Target, a DUF4145 domain-containing protein from Fervidicola ferrireducens: MITYEDSNIRTYLKIVELCCQNNLIQQGLTILEESLITYILEKMNLNITEIAYREIPSKISYKLKKGEEISEDEVRFINALGKDIFLLLYDIAGIRNDINHCGFRKSASSCTSLKENLNYFLQKARNIIESID

Starting design, a 72-residue minibinder: SSEIKDLKELIDKIKNDGFFDPEDIKKEFKKLKNKYPHNPVFYIVLNAAEKNDDLDPEDVIELLEILLKLIS

Computed backbone of the complex, before any changes:
Amino acid sequence: MITYEDSNIRTYLKIVELCCQNNLIQQGLTILEESLITYILEKMNLNITEIAYREIPSKISYKLKKGEEISEDEVRFINALGKDIFLLLYDIAGIRNDINHCGFRKSASSCTSLKENLNYFLQKARNIIESID
Amino acid sequence: SSEIKDLKELIDKIKNDGFFDPEDIKKEFKKLKNKYPHNPVFYIVLNAAEKNDDLDPEDVIELLEILLKLIS
């Protein structure tokens, strides 16, 4: 693990905040998702650039949300980090997918709602990260 | 640092050359990720930008300037 101590995740979350302030909402959502995946892998001492490892947090989030059985290896992630970070990851991925499939490009009300969602997710991520650290 | 120099050069290329091709920008992002594999900030931000199917050059410039400000 690169030991950027607490500053790595805090730097990622600052980038998301600046994205939100500058109305880069789709970028902010994707950066937040990538940041949480990376943080989870760092906490589990896994290579953050390995594609197979980067899929694990999303698999756990889906299984938790759908009530599917969690494998023994996946239970280790939940024991280390708790469920909340994976449930948040599920919600962020859901909104990002809605943008990509629905074509929410030009609606003013859609932009306002997405910005409010990004702010909410950012605040929730900060609270969850603080409880883990 | 070389990260700061590389980011400034990419920003200038997009702003001043008037030539902006999403596939060329994605290639530049891949070069930066490969050059700095130990810097998770680059990895996260540039991965996120690459996943955006609608690369708007103004949004890319603003994102890169945010990144430049944070690592300067």
């Amino acid at each position: 693990m690169i030991t950027y101590e607490d500053s790595n995740i805090r730097t990622y979350l600052k980038i998301v905040e600046l994205c939100c302030q500058n109305n880069l909402i789709q970028q902010g959502l994707t950066i937040l998702e990538e940041s949480l995946i990376t943080y989870i892998l760092e906490k589990m001492n896994l290579n953050i650039t390995e594609i197979a490892y980067r899929e694990i947090p999303s698999k756990i989030s889906y299984k938790l949300k759908k009530g599917e059985e969690i494998s023994e290896d996946e239970v280790r992630f939940i024991n280390a980090l708790g469920k909340d970070i994976f449930l948040l990851l599920y919600d962020i991925a859901g909104i990002r997918n809605d943008i990509n499939h629905c074509g929410f490009r030009k609606s003013a009300s859609s932009c306002t709602s997405l910005k409010e969602n990004l702010n909410y997710f950012l605040q929730k991520a900060r609270n969850i990260i603080e409880s883990i650290d | 640092s070389s990260e700061i120099k590389d980011l400034k050069e990419l920003i200038d290329k997009i702003k001043n050359d008037g030539f902006f091709d999403p596939e060329d920008i994605k290639k530049e992002f891949k070069k930066l990720k490969n050059k700095y594999p130990h810097n998770p900030v680059f990895y996260i931000v540039l991965n996120a930008a690459e996943k955006n199917d609608d690369l708007d050059p103004e949004d890319v410039i603003e994102l890169l300037e945010i990144l430049l400000k944070l690592i300067s």

The site is a largely helical surface of the target. Binder helix 3 lies against target Tyr12, Ile15, Thr30, Ile31 and Glu34 and reaches Thr49 and Arg54, while binder helix 4 meets target Ile15, Leu18 and Leu24. All structures and binding outcomes described here are computed, not measured. Each step makes one edit to the reference, the best binder so far, which is initially the starting design.

Step 1 makes Leu70Trp in helix 4, where the leucine packs against target Ile15 and Leu18. Compared with the reference, the variant ranks lower for predicted binding. The tryptophan keeps target Ile15 and reaches Ile2, Thr11 and Lys14, but gives up Leu18; binder Ile66 also picks up target Asn22. The wider reach probably does not compensate for a snug aliphatic fit, and Leu70 stays.

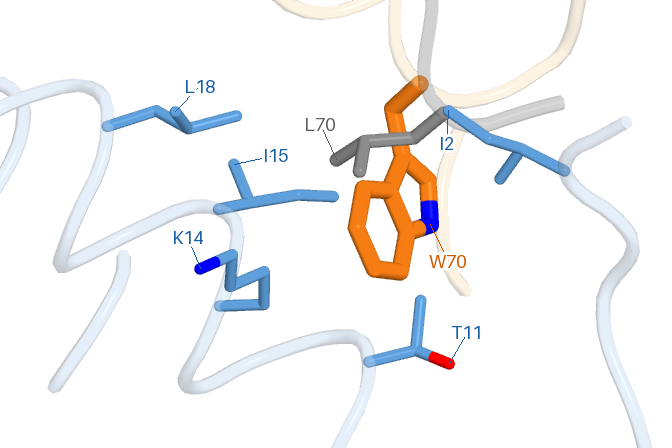
Leu70Trp with target Ile2, Thr11, Lys14, Ile15 and Leu18, showing the old side chain in gray, the new one in orange and target residues in blue. Dashes in these pictures mark polar contacts in a single prediction; the discussion ignores those that don't recur across predictions.

Step 2 makes Tyr43Asn in helix 3, replacing a ring that rests on target Thr49 and Arg54. Modelled binding falls sharply, and the edit is dropped. The variant cannot be placed on the target with confidence, so its contacts are unknown. A short polar amide may offer too little nonpolar surface for this patch.

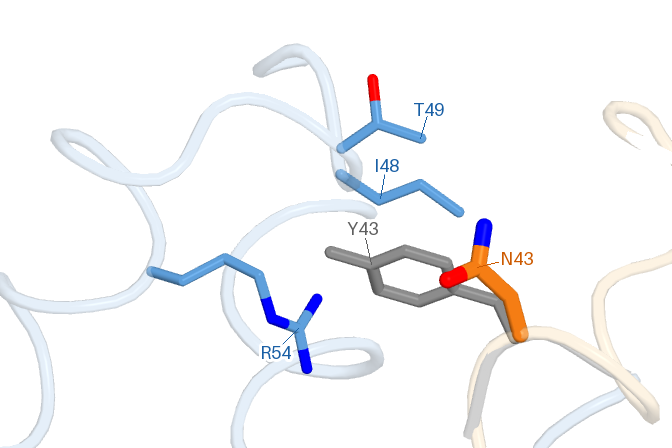
Tyr43Asn with target Ile48, Thr49 and Arg54.

Step 3 makes Lys51Tyr in helix 3. The lysine lies against target Thr30 and forms a salt bridge with target Glu34. The variant is expected to bind less tightly than the reference. Tyrosine keeps the Thr30 contact but cannot supply the charge pairing, and binder Ile44 trades target Glu34 for Ile31. The lost salt bridge is the likeliest cost, and Lys51 is retained.

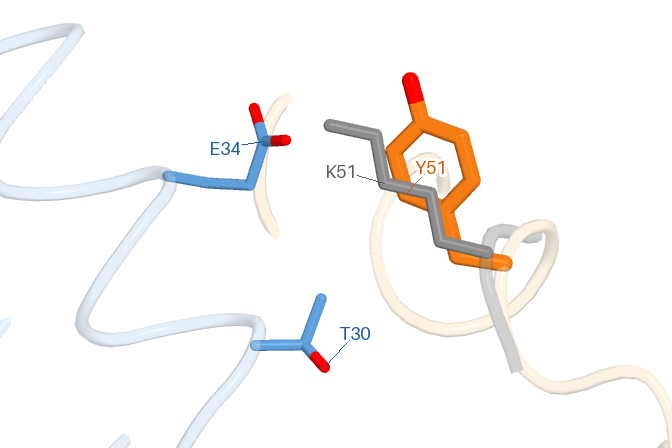
Lys51Tyr with target Thr30 and Glu34.

Step 4 makes Leu63Arg in helix 4, where the leucine only grazes target Cys19, Leu24, Gln27 and Ile31. The predicted outcome is a loss of affinity, so the reference stands. No reliable bound arrangement emerges. Even a lightly engaged leucine may occupy a space too nonpolar and confined for a long, charged side chain.

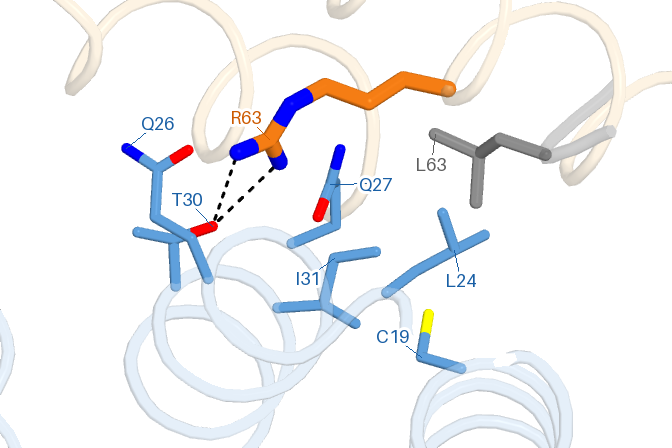
Leu63Arg with target Cys19, Leu24, Gln27 and Ile31.

Step 5 makes Ile66Trp, at a helix 4 position in contact with target Leu18. Computed binding goes down steeply, and the edit is discarded. The model leaves the placement of the binder uncertain. Both side chains are hydrophobic, which suggests that the indole is simply too large to sit between the helices.

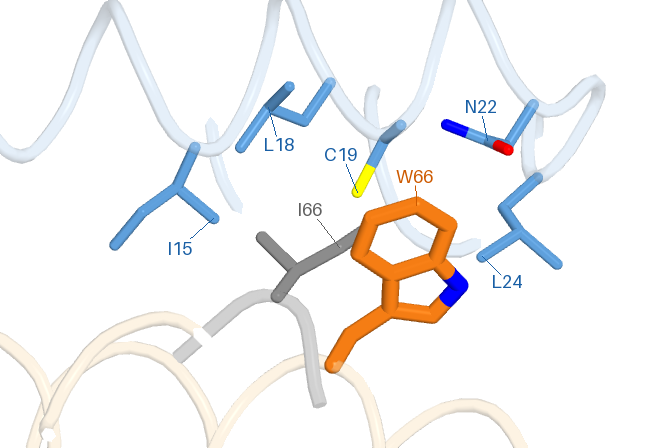
Ile66Trp with target Ile15, Leu18, Cys19, Asn22 and Leu24.

Step 6 makes Ala48Pro in helix 3, where the alanine methyl sits against target Thr30 and Ile31. The variant shows greatly reduced predicted binding, and no trustworthy complex is obtained. Proline lacks the backbone amide hydrogen that a helix uses for hydrogen bonding, so it plausibly distorts this one where it approaches the target. Ala48 remains.

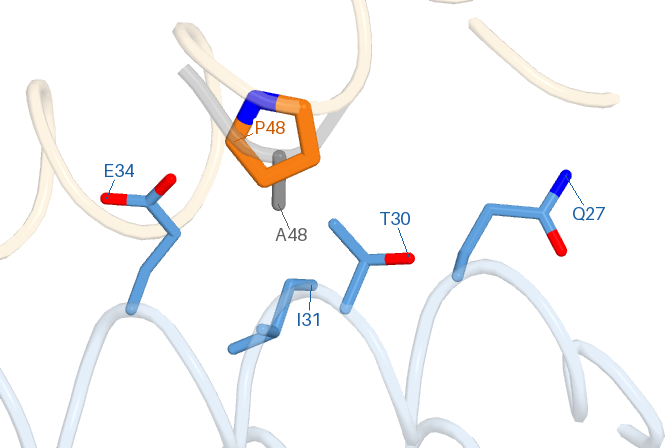
Ala48Pro with target Gln27, Thr30, Ile31 and Glu34.

Step 7 makes Asp59Glu in helix 4, lengthening an acidic side chain that touches target Leu24. Against the reference, the variant ranks lower for modelled binding and is not adopted. Glutamate touches the same leucine and carries the same charge, so the contacts do not explain the difference.

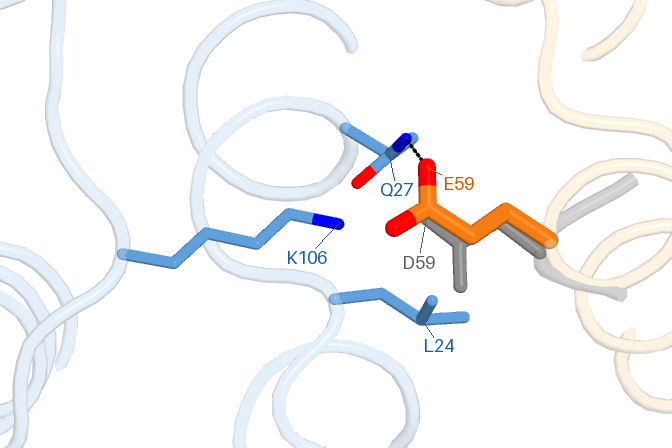
Asp59Glu with target Leu24, Gln27 and Lys106.

Step 8 makes Val41Tyr in helix 3, where the valine packs against target Tyr12. According to the model, binding moves downward. The tyrosine keeps Tyr12, adds contacts with target Asn8 and Thr11, and hydrogen-bonds to Asn8, while binder Asn47 comes against target Glu34. These additions do not account for the decline, though the ring may fit less well than a compact branched group. The edit is set aside.

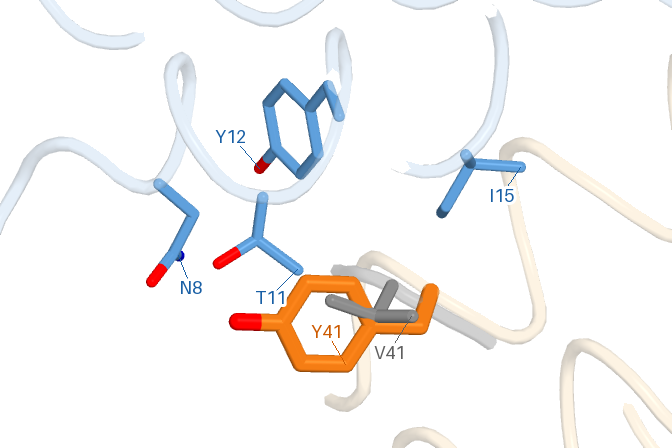
Val41Tyr with target Asn8, Thr11, Tyr12 and Ile15.

Step 9 makes Glu62Val in helix 4, where the glutamate lies against target Leu24. The variant should, by prediction, bind more tightly than the reference. Valine keeps Leu24 and adds target Asn22. A small nonpolar group probably covers the leucine without the cost of partly burying a carboxylate. This variant becomes the reference.

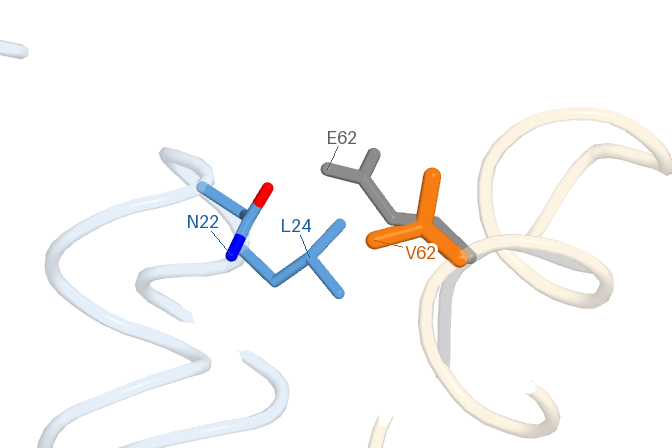
Glu62Val with target Asn22 and Leu24.

Step 10 makes Tyr43Trp, enlarging the helix 3 ring that contacts target Thr49 and Arg54. A loss of affinity is predicted. Tryptophan retains both partners and adds target Ile48, so the difficulty may be accommodating a broad, rigid ring beside this target loop. The reference is unchanged.

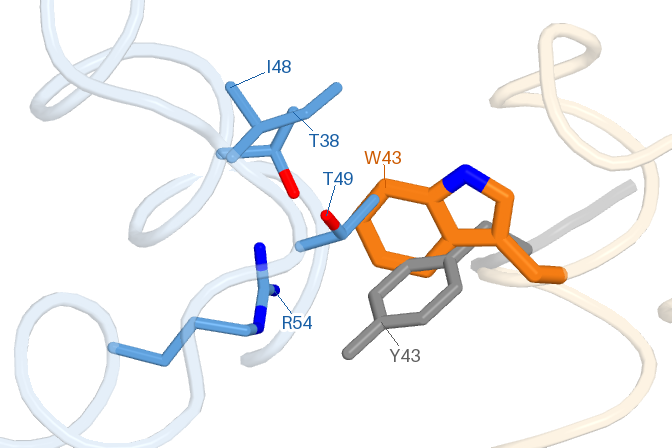
Tyr43Trp with target Thr38, Ile48, Thr49 and Arg54.

Step 11 makes Val41Ile, adding one carbon to the side chain that meets target Tyr12. Computed binding goes up. Isoleucine holds Tyr12 and extends to target Thr11, apparently filling a little more space while preserving valine's branching next to the backbone. The edit joins Glu62Val in the reference.

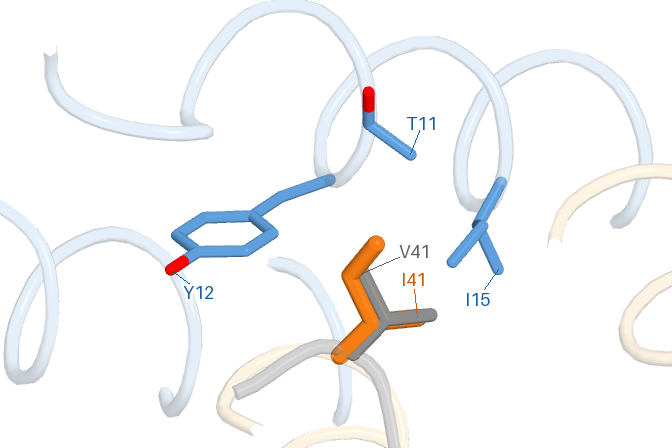
Val41Ile with target Thr11, Tyr12 and Ile15.

Step 12 makes Ile41Leu, exchanging the residue now against target Thr11 and Tyr12 for its isomer. The variant shows reduced binding in the model. Leucine touches the same partners, but a hydrogen bond from binder Asn47 to target Glu34 disappears. Moving the branch point outward may subtly shift how helix 3 is seated. Ile41 is kept.

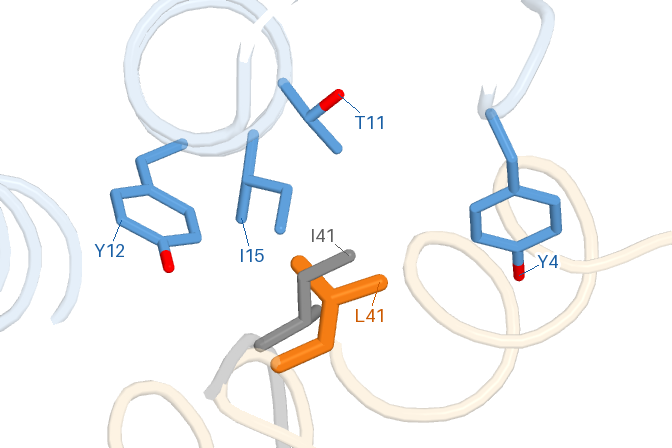
Ile41Leu with target Tyr4, Thr11, Tyr12 and Ile15.

Step 13 makes Asn52Ile in the loop after helix 3. The asparagine touches target Gln26 and hydrogen-bonds to target Thr30. The variant ranks about level with the reference for predicted binding. Isoleucine gives up the hydrogen bond and lies against target Gln26 and Gln27, so the added packing may offset the lost polar contact. Asn52 stays.

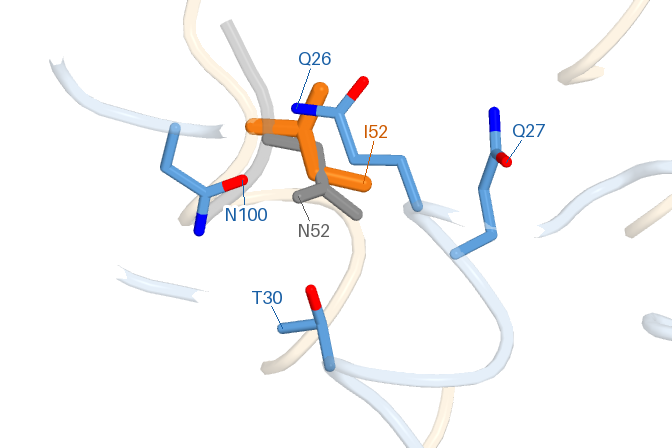
Asn52Ile with target Gln26, Gln27, Thr30 and Asn100.

Step 14 makes Tyr43Leu, putting an aliphatic side chain in place of the ring on target Thr49 and Arg54. Modelled binding moves strongly upward. Leucine releases Arg54 and settles against target Ile48 and Thr49. Since tryptophan also reaches Ile48, that contact alone cannot be the explanation. Taken with the asparagine result, this suggests that the loop prefers a medium-sized nonpolar group to either a large ring or a small polar one. The edit is carried into the reference.

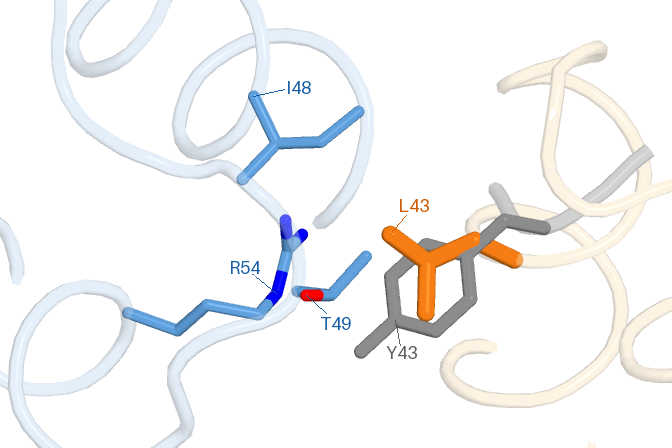
Tyr43Leu with target Ile48, Thr49 and Arg54.

Step 15 makes Pro40Leu at the start of helix 3, where the proline now contacts target Tyr12 and Ile48. The variant is expected to bind far less tightly than the reference. Leucine keeps only Ile48, and binder Leu43 loses target Ile48 and Thr49. Target Ile15 is contacted by binder Val45 in place of Ile41. The compact, rigid proline probably positions this end of the helix for its neighbours, and it is retained.

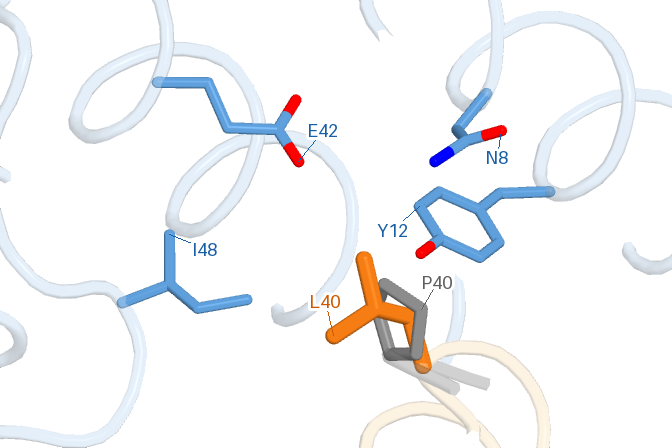
Pro40Leu with target Asn8, Tyr12, Glu42 and Ile48.

Step 16 makes Lys5Gln in helix 1, at a position with no persistent target contact. The prediction is essentially no change in affinity. Glutamine likewise stays clear of the target, consistent with a charge here mattering little to the interface. The edit is not taken up.

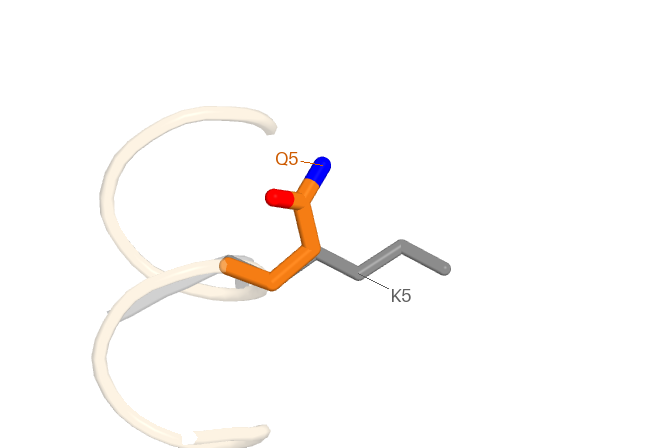
Lys5Gln, with no target residue near enough to be drawn.

Step 17 makes Asp59Glu again, now in the updated reference, where the aspartate still touches target Leu24. Computed binding stays about where it is. Glutamate once more keeps the Leu24 contact, and the contacts do not show why the earlier penalty is absent. The longer acid offers no predicted advantage in either background, so Asp59 remains.

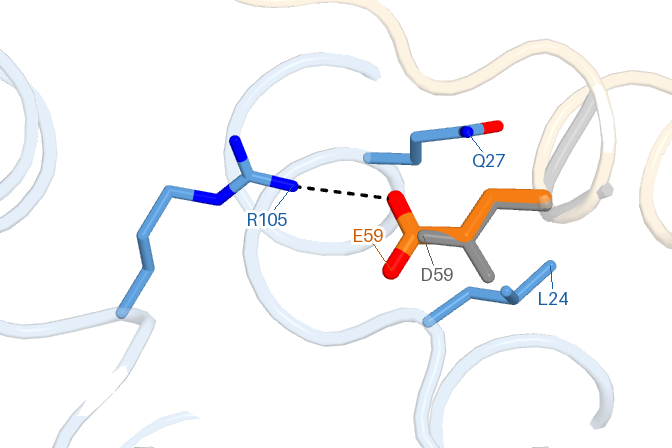
Asp59Glu with target Leu24, Gln27 and Arg105.

Step 18 makes Asn47Tyr in helix 3, where the asparagine both touches and hydrogen-bonds to target Glu34. The variant shows roughly unchanged predicted binding. Tyrosine loses the hydrogen bond but lies against target Glu34, Ile51 and Arg54, and binder Asp53 gains target Asn100. Broader packing seems to balance the lost bond, and the reference keeps Asn47.

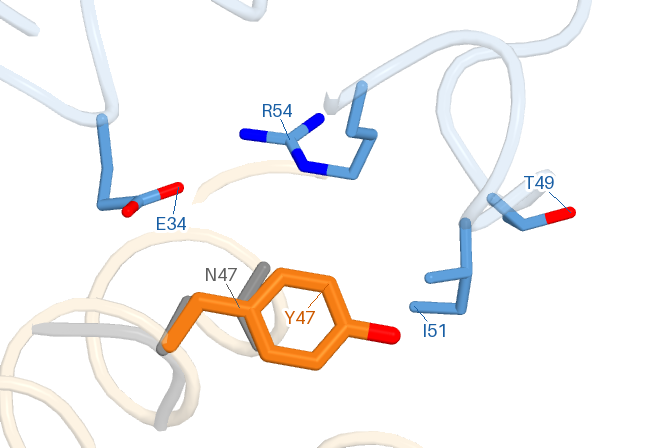
Asn47Tyr with target Glu34, Thr49, Ile51 and Arg54.

The best design overall combines Val41Ile, Tyr43Leu and Glu62Val. It ranks far above the starting design for predicted binding, and its interface is modelled with confidence.

Final design: SSEIKDLKELIDKIKNDGFFDPEDIKKEFKKLKNKYPHNPIFLIVLNAAEKNDDLDPEDVIVLLEILLKLIS

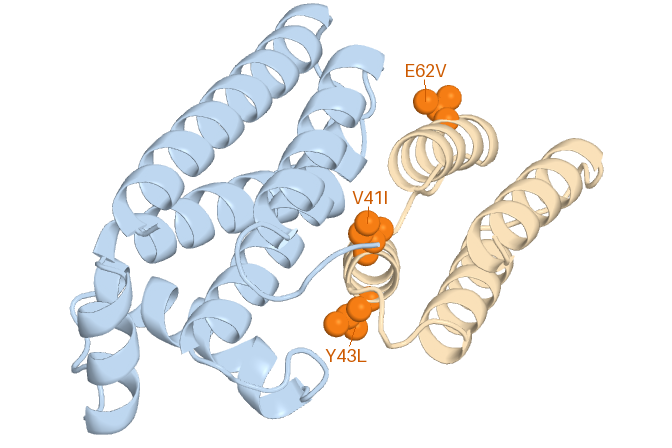
The final complex, with the target in pale blue, the binder in pale orange and the side chains that differ from the start as orange spheres.

For this target, the predictions favor closely fitted, modestly sized nonpolar side chains on two binder helices. On helix 3, they favor Pro40 against target Tyr12 and Ile48, a beta-branched Ile41 against target Ile2, Tyr12 and Ile15, and above all Leu43 against target Ile48 and Thr49. Binder Ile44, never edited, spans target Tyr12, Ile31, Glu34 and Thr38, and the small Ala48 lies against target Thr30 and Ile31. On helix 4, they favor Val62 over an acid beside target Asn22 and Leu24, with aliphatic Leu63, Ile66 and Leu70, alongside the unedited Leu67, covering target Ile15, Leu18, Cys19 and Ile31.

At the polar edge, they favor a positive Lys51, which in the final model pairs with target Glu33 and Glu34 despite the nearby target Arg96. The hydrogen bonds from binder Asn47 and Asn52 appear exchangeable for packing, with no predicted gain. The changes to avoid are large aromatics at binder positions 41, 43, 51, 66 and 70, a small polar residue at 43, arginine at 63, proline at 48, and leucine at 40 or 41. Touching more target residues does not by itself improve predicted binding; the shape of the side chain appears to matter more.